Scientist: A tryptophan stands out at this site, on a strand with helices nearby. It belongs to the target, an HPr-rel-A system PqqD family protein from Actinomycetes, and the binder is a nanobody.

The target sequence is: MTLRLHAEVCTADTDYGTVLLDQRTGAFWQLNPTAALAVRRLLDGDTAEQAATAMATAFDVGPDDALTDVLELVDQLRAAGLVSP

The starting nanobody is: EVQLVESGGGLVQPGGSLTLSCAASGSDTIPVLMAWYRQAPGKKRELVAEISSGGSTNYMDSVKGRFTISRDNAKNSVYLQMNSLRAEDTAVYYCAATEEIPKLGYLYHWGQGTLVTVSS

Folding the sequences together gives this model.
């Protein structure tokens, strides 16, 4: 899958992690380190499986759990209107 | 999706009182922090008061003793009682909420704001 942020959503790296700012509402998301890695990989063109592999390699997460977490993350980002279809 | 709706703003004379209310809807979780910010024209948005889900509060120095923040966790609502209002308190007041989202991190929401004007 190819993940793209909505045109009015910005990213920033901070000391506290990656931030997604929704310029339409002013809402922002401070992603934890695992979510930030996954989002970065998906935005760079990784499949969900590839992002999950990177997550499992970098963190103490089982491979099946990592894929489940990546798919849930994408669902949450879509539900929040932060990504393009 | 979470929505924050402020109410209670308006025109008030110096020394008067207002109660601001903010209800959060659309969330399955209790926000870990709710807060009021304000922004006067040409100035930076500043934190006025905040309250944790456990009831711990913090206030900016200029409002201590005059403003009281409270929350009702069952209603996901936060209130700001503003007493002894001054012209300097004139601003748009914004409700804010911080949610902890499992596996994602923290989500910060803002309301659209409610105008408080203190003028004789």
């Amino acid at each position: 899958m190819t993940l793209r942020l909505h045109a009015e959503v910005c990213t920033a790296d901070t000391d506290y992690g990656t931030v997604l700012l929704d310029q339409r509402t002013g809402a922002f998301w401070q992603l934890n380190p695992t979510a930030a890695l996954a989002v970065r990989r998906l935005l760079d063109g990784d499949t969900a499986e590839q992002a999950a592999t990177a997550m499992a390699t970098a963190f103490d997460v089982g491979p099946d759990d990592a894929l489940t977490d990546v798919l849930e993350l994408v669902d949450q980002l879509r539900a929040a209107g932060l990504v393009s279809p | 999706e979470v929505q924050l709706v402020e109410s209670g703003g308006g025109l008030v004379q110096p020394g008067g009182s207002l109660t601001l209310s903010c209800a959060a809807s659309g969330s399955d979780t209790i926000p870990v922090l709710m807060a009021w910010y304000r922004q006067a024209p040409g100035k930076k948005r500043e934190l006025v008061a905040e309250i944790s889900s456990g009831g711990s509060t913090n206030y900016m120095d200029s409002v201590k003793g005059r403003f009281t923040i409270s929350r009702d966790n069952a209603k996901n609502s936060v209130y700001l009682q503003m007493n002894s209002l001054r012209a300097e308190d004139t601003a748009v007041y914004y409700c804010a909420a911080t949610e902890e989202i499992p596996k994602l991190g923290y989500l910060y929401h803002w309301g659209q704001g409610t105008l408080v004007t203190v003028s004789s």

How do they meet?

Colleague: Structures and outcomes here are computed rather than measured, so each change in binding reflects how a prediction rates that variant's interface. The binder's CDR3 loop runs along the target strand, with backbone hydrogen bonds from binder L104, Y106 and Y108 to target N32, Q30 and F28, respectively. Binder L104 and L107 lie against the tryptophan, target W29. At either end, binder K103 forms a salt bridge with target D69, and framework W110 hydrogen-bonds to the backbone of target G26.

Scientist: What does K to R at position 103 of the binder do?

Colleague: Predicted affinity is about the same, so the start remains the incumbent, the design to beat. Arginine keeps the salt bridge to target D69 and the backbone hydrogen bond to target N32, though it loses lysine's packing against D69. Either positive side chain seems adequate in this setting.

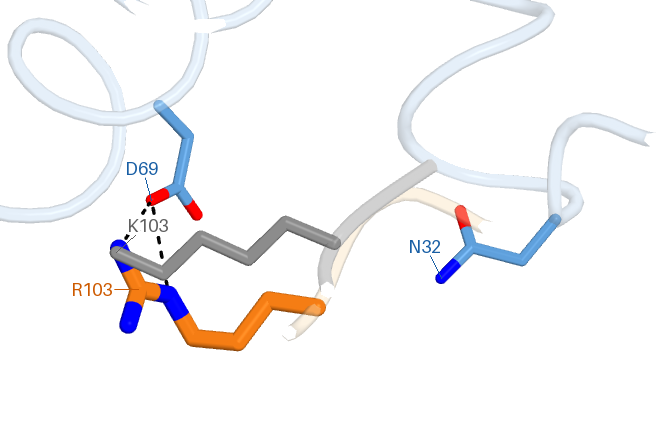
K to R at binder position 103 is shown near target N32 and D69, with the old side chain gray, the new one orange and target residues blue. Throughout, dashed lines are the polar contacts of just the one model drawn; the discussion ignores those that don't recur across predictions.

Scientist: And L to V at position 107, further along CDR3?

Colleague: That is predicted to strengthen binding, and the variant becomes the incumbent. Valine rests against target W29 as leucine does, while binder L104 now also reaches target L31. Beta-branched side chains favor extended backbones, so valine may steady the loop along the target strand.

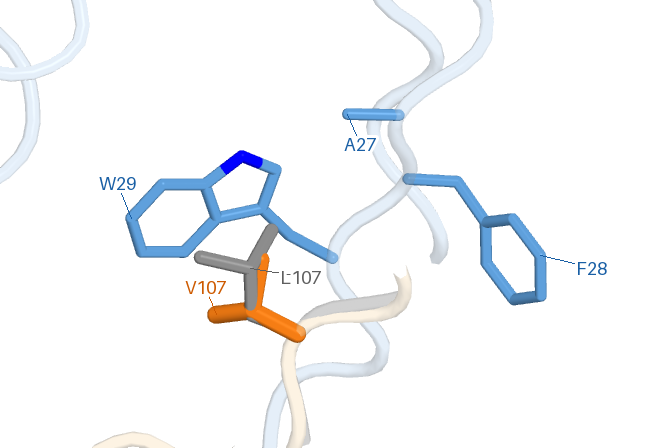
L to V at binder position 107 is shown with target A27, F28 and W29.

Scientist: What about Y to V at position 108?

Colleague: It ranks about level, and tyrosine stays. Valine preserves both the backbone pairing and the packing with target F28, but cannot make tyrosine's hydrogen bond to target Q30. That bond appears dispensable, or else valine's preference for strands offsets its loss.

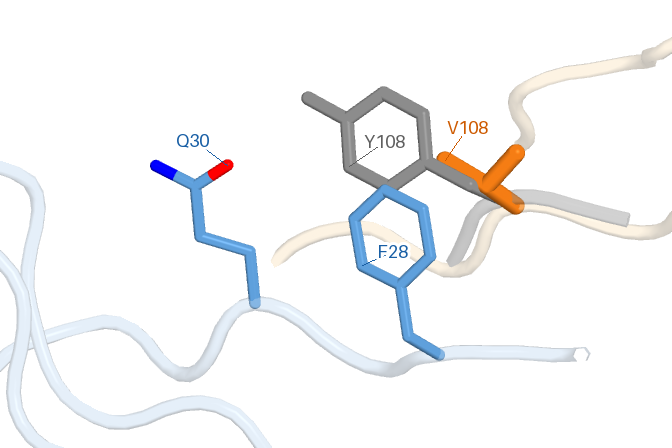
Y to V at binder position 108 appears beside target F28 and Q30.

Scientist: How does G to N at position 105 fare?

Colleague: It brings a large predicted loss and is dropped. This CDR3 glycine only grazes target Q30 and N32, and the variant cannot be placed reliably, so its contacts are unknown. The loop may need a backbone shape that glycine adopts easily, or there may be no room for a side chain.

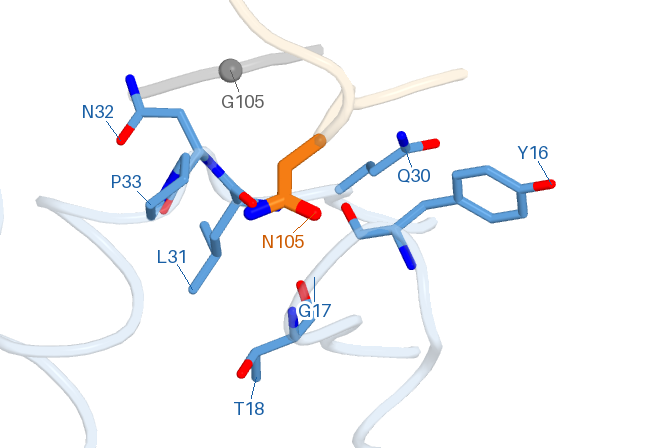
G to N at binder position 105 is laid onto the earlier design's pose, among target Y16, G17, T18, Q30, L31, N32 and P33.

Scientist: What happens with I to V at position 101?

Colleague: Predicted binding is essentially unchanged, so the incumbent holds. Isoleucine at this CDR3 position just brushes Q76 on a target helix, whereas valine settles against it. The closer contact brings no evident advantage.

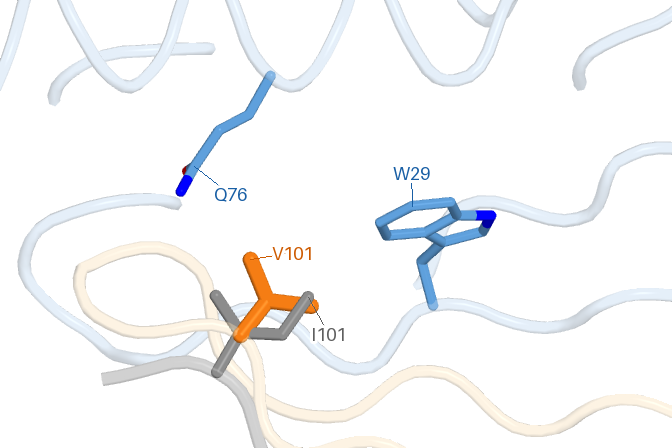
I to V at binder position 101 is drawn with target W29 and Q76.

Scientist: And Y to T at position 108?

Colleague: Predicted affinity is higher, and T108 is carried forward with V107. Threonine retains the backbone pairing with target F28 but gives up the packing there and the hydrogen bond to target Q30. Binder K103 also loses its backbone bond to target N32, and binder L104 its contact with target Q76. These losses do not explain the gain. Threonine favors strands, but so does valine, which makes no difference here, so its greater polarity may matter.

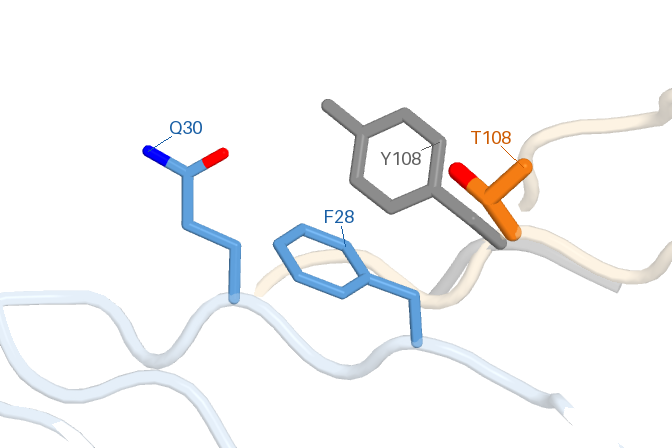
Y to T at binder position 108 is shown beside target F28 and Q30.

Scientist: What does L to S at position 104 do?

Colleague: It is predicted to weaken binding sharply, so leucine stays. In the incumbent, this CDR3 leucine nestles among target W29 and L31 on the strand and L73 and L77 on a helix. Serine keeps the backbone pairing with target N32 and adds a hydrogen bond to target Q76, but abandons that hydrophobic packing. Elsewhere, binder I101 meets target W29, and binder K103 and T108 recover their respective bond to target N32 and packing with target F28. Apparently these cannot compensate for a vacated pocket.

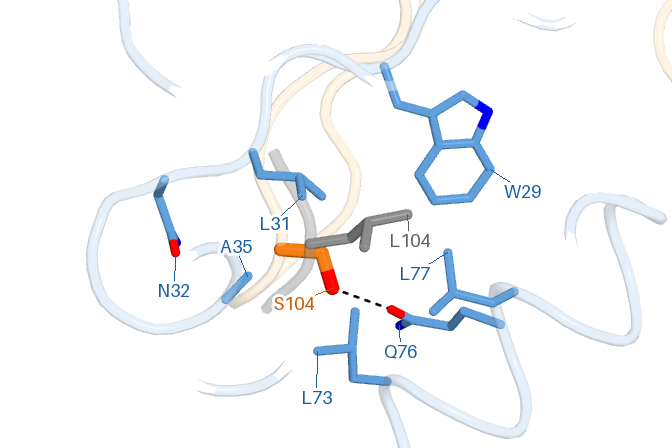
L to S at binder position 104 is shown among target W29, L31, N32, A35, L73, Q76 and L77.

Scientist: What about E to W at position 99 together with I to V at position 101?

Colleague: The pair gives a predicted gain, and both mutations enter the incumbent. Neither glutamate nor tryptophan at CDR3 position 99 has a lasting contact with the target. Binder I101 skims target W29 and Q76, while valine skims only Q76. Further along, binder K103 regains its backbone bond to target N32, and binder L104 and T108 pack against target Q76 and F28 again. The effect may come through loop shape. The valine alone is neutral in an earlier background, but neither mutation is isolated in this one, so the credit belongs to the pair.

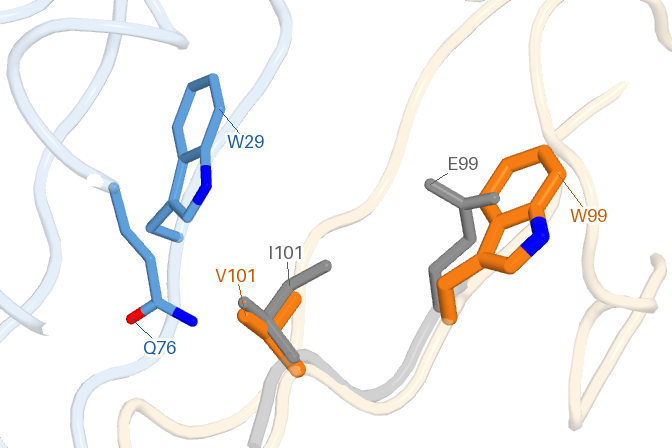
E to W at binder position 99 and I to V at position 101 appear with target W29 and Q76.

Scientist: How does L to S at position 104 fare in this background?

Colleague: It ranks worse and is not kept. Leucine's packing with target W29, L31, L73 and Q76 gives way to a hydrogen bond to Q76, with the backbone pairing intact. Binder V101 gains contact with target W29, and binder K103 trades packing against target D69 for an added salt bridge to target E72. Again, polar contacts seem a poor substitute for buried hydrophobic surface.

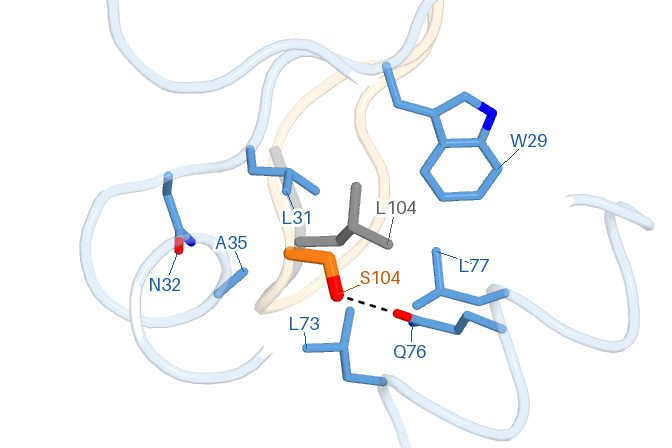
L to S at binder position 104 is drawn with target W29, L31, N32, A35, L73, Q76 and L77.

Scientist: And L to W at position 104, with V to I at position 107?

Colleague: Predicted affinity is lower, so the incumbent stands. Binder W104 still pairs with the target N32 backbone and touches target L73, but leaves W29 and L31 for target T34, A35, M55 and D69, and hydrogen-bonds to Q76. Binder I107 lies against target W29 as valine does. Binder V101 also picks up W29, and binder K103 bridges to target E72. The bulky ring may fit poorly where leucine sits, though either mutation could contribute to the loss.

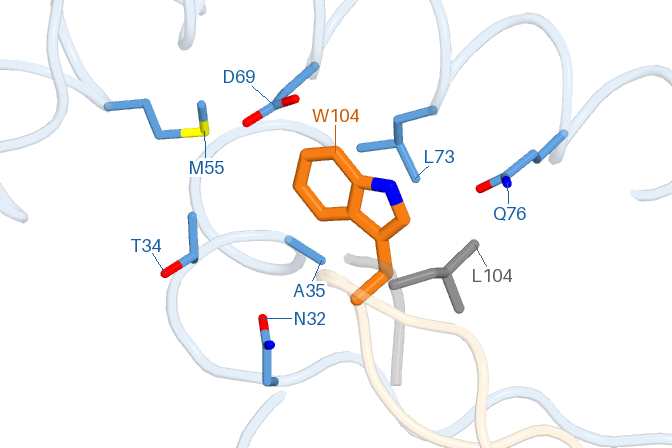
L to W at binder position 104 is shown among target N32, T34, A35, M55, D69, L73 and Q76.

Scientist: What does K to R at position 103 do on the present incumbent?

Colleague: Here it is predicted to weaken binding, and lysine is retained. Arginine keeps the backbone bond to target N32 and forms salt bridges with both target D69 and E72, but lacks lysine's packing against D69. That packing also disappears in the earlier, neutral arginine variant, so it cannot fully explain the difference. An extra surface salt bridge need not help, since charged groups must shed water to pair.

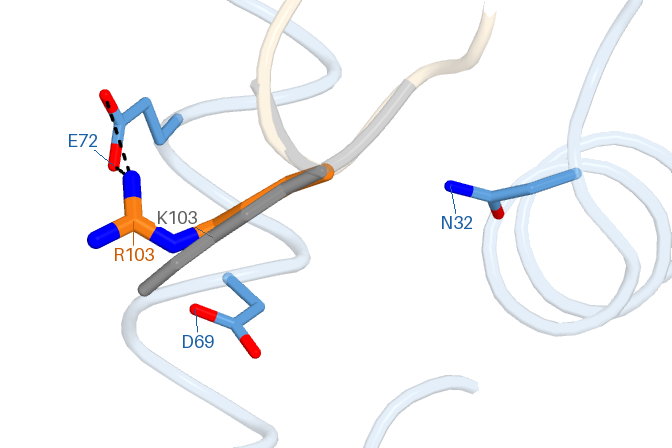
K to R at binder position 103 appears with target N32, D69 and E72.

Scientist: What about V to T at position 101?

Colleague: The prediction hardly moves, and valine stays. Threonine, similar in shape but polar, lightly touches target W29 as well as the Q76 that valine brushes. Binder P102 now leans on target Q76, and binder K103 adds packing and a salt bridge with target E72. Position 101 seems peripheral enough to accept a hydroxyl.

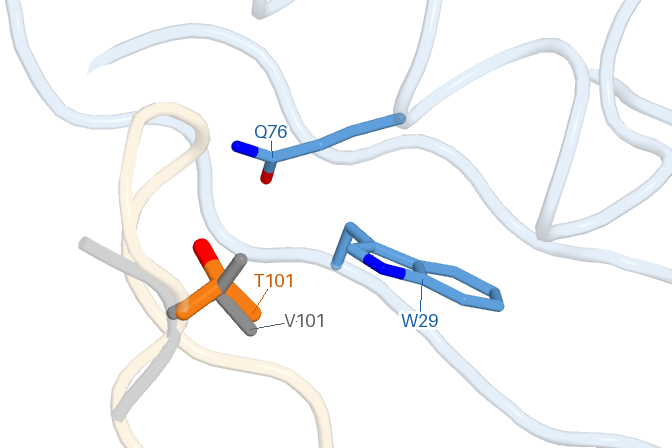
V to T at binder position 101 is shown near target W29 and Q76.

Scientist: And Y to G at position 106?

Colleague: That variant ranks far worse and is set aside. Both residues pair with the backbone of target Q30, so the contacts offer no explanation. Glycine is much more flexible, and removing the ring may loosen this stretch of CDR3.

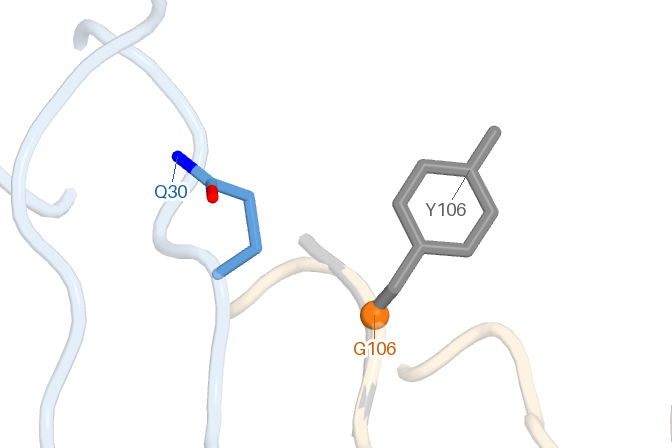
Y to G at binder position 106 is drawn beside target Q30.

Scientist: How about L to E at position 104 with Y to F at position 106?

Colleague: Predicted affinity is far lower, and neither mutation is kept. The incumbent has L104 in the target's hydrophobic pocket and Y106 paired with target Q30, but the variant yields no trustworthy arrangement to compare. Burying a charge, with acidic target D69 and E72 nearby, is a plausible cause, although this variant alone cannot separate the mutations.

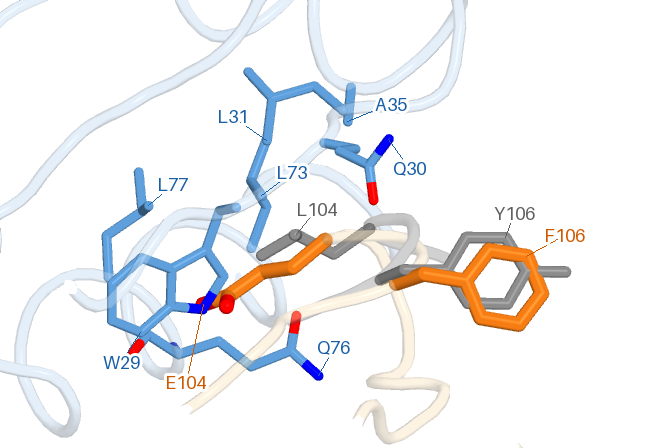
L to E at binder position 104 and Y to F at position 106 are laid onto the earlier design's pose, with target W29, Q30, L31, A35, L73, Q76 and L77.

Scientist: What does Y to N at position 106 do?

Colleague: It gives a predicted loss, milder than with glycine, so tyrosine remains. The backbone pairing with target Q30 survives. However, binder K103 loses its bond to target N32, binder L104 its packing with target Q76, and framework W110 a contact it has with target F28 in the incumbent. Such scattered changes suggest that the side chain at 106 helps organize the loop.

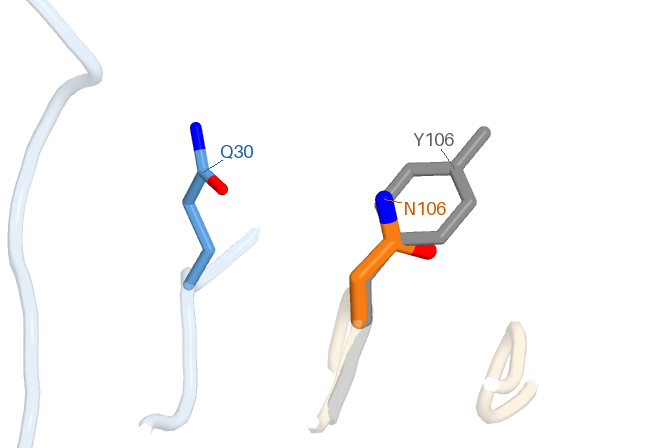
Y to N at binder position 106 is shown with target Q30.

Scientist: And Y to F at position 106 by itself?

Colleague: Predicted affinity is comparable, leaving the incumbent in place. Phenylalanine makes the same backbone pairing with target Q30. Alongside glycine and asparagine, this suggests that the ring matters and the hydroxyl is optional. It also points to glutamate at 104 as the likely liability in the earlier pair.

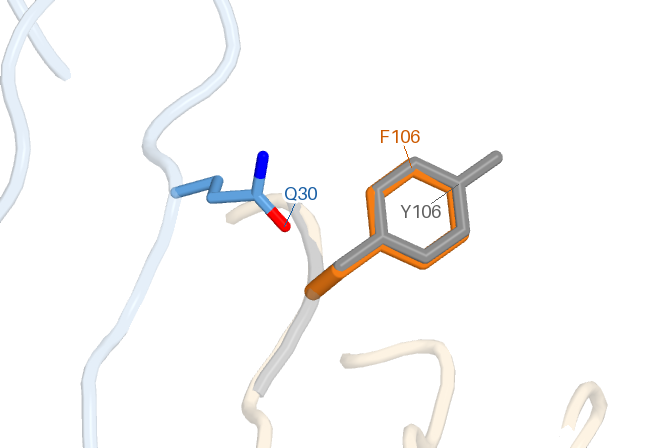
Y to F at binder position 106 appears beside target Q30.

Scientist: Which design is best overall?

Colleague: The one carrying E to W at position 99, I to V at position 101, L to V at position 107 and Y to T at position 108. It ranks far better than the start, and its interface is predicted with moderate confidence.

Its sequence is: EVQLVESGGGLVQPGGSLTLSCAASGSDTIPVLMAWYRQAPGKKRELVAEISSGGSTNYMDSVKGRFTISRDNAKNSVYLQMNSLRAEDTAVYYCAATWEVPKLGYVTHWGQGTLVTVSS

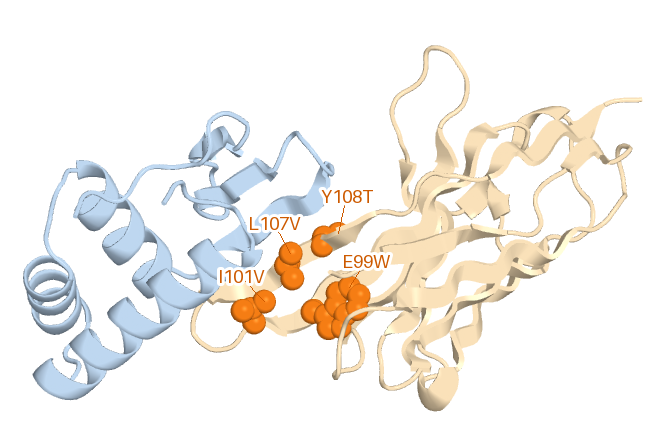
The whole final complex shows the target in pale blue and the binder in pale orange, with side chains that differ from the start as orange spheres.

Scientist: So what does this target want from a binder?

Colleague: The predictions favor a CDR3 whose backbone pairs with target F28, Q30 and N32, anchored by leucine at 104 among target W29, L31 and L73. On the binder, they favor lysine at 103 facing target D69, glycine at 105, an aromatic ring at 106, valine at 107 against target W29, and threonine at 108. Binder H109 and W110 extend the interface over target G26 to F28, while W99 and V101 are favored as a pair despite little direct contact. The changes to avoid, by these predictions, are a small polar or charged residue at 104 and possibly a bulky one, asparagine at 105, loss of the ring at 106, and arginine at 103 in the final background.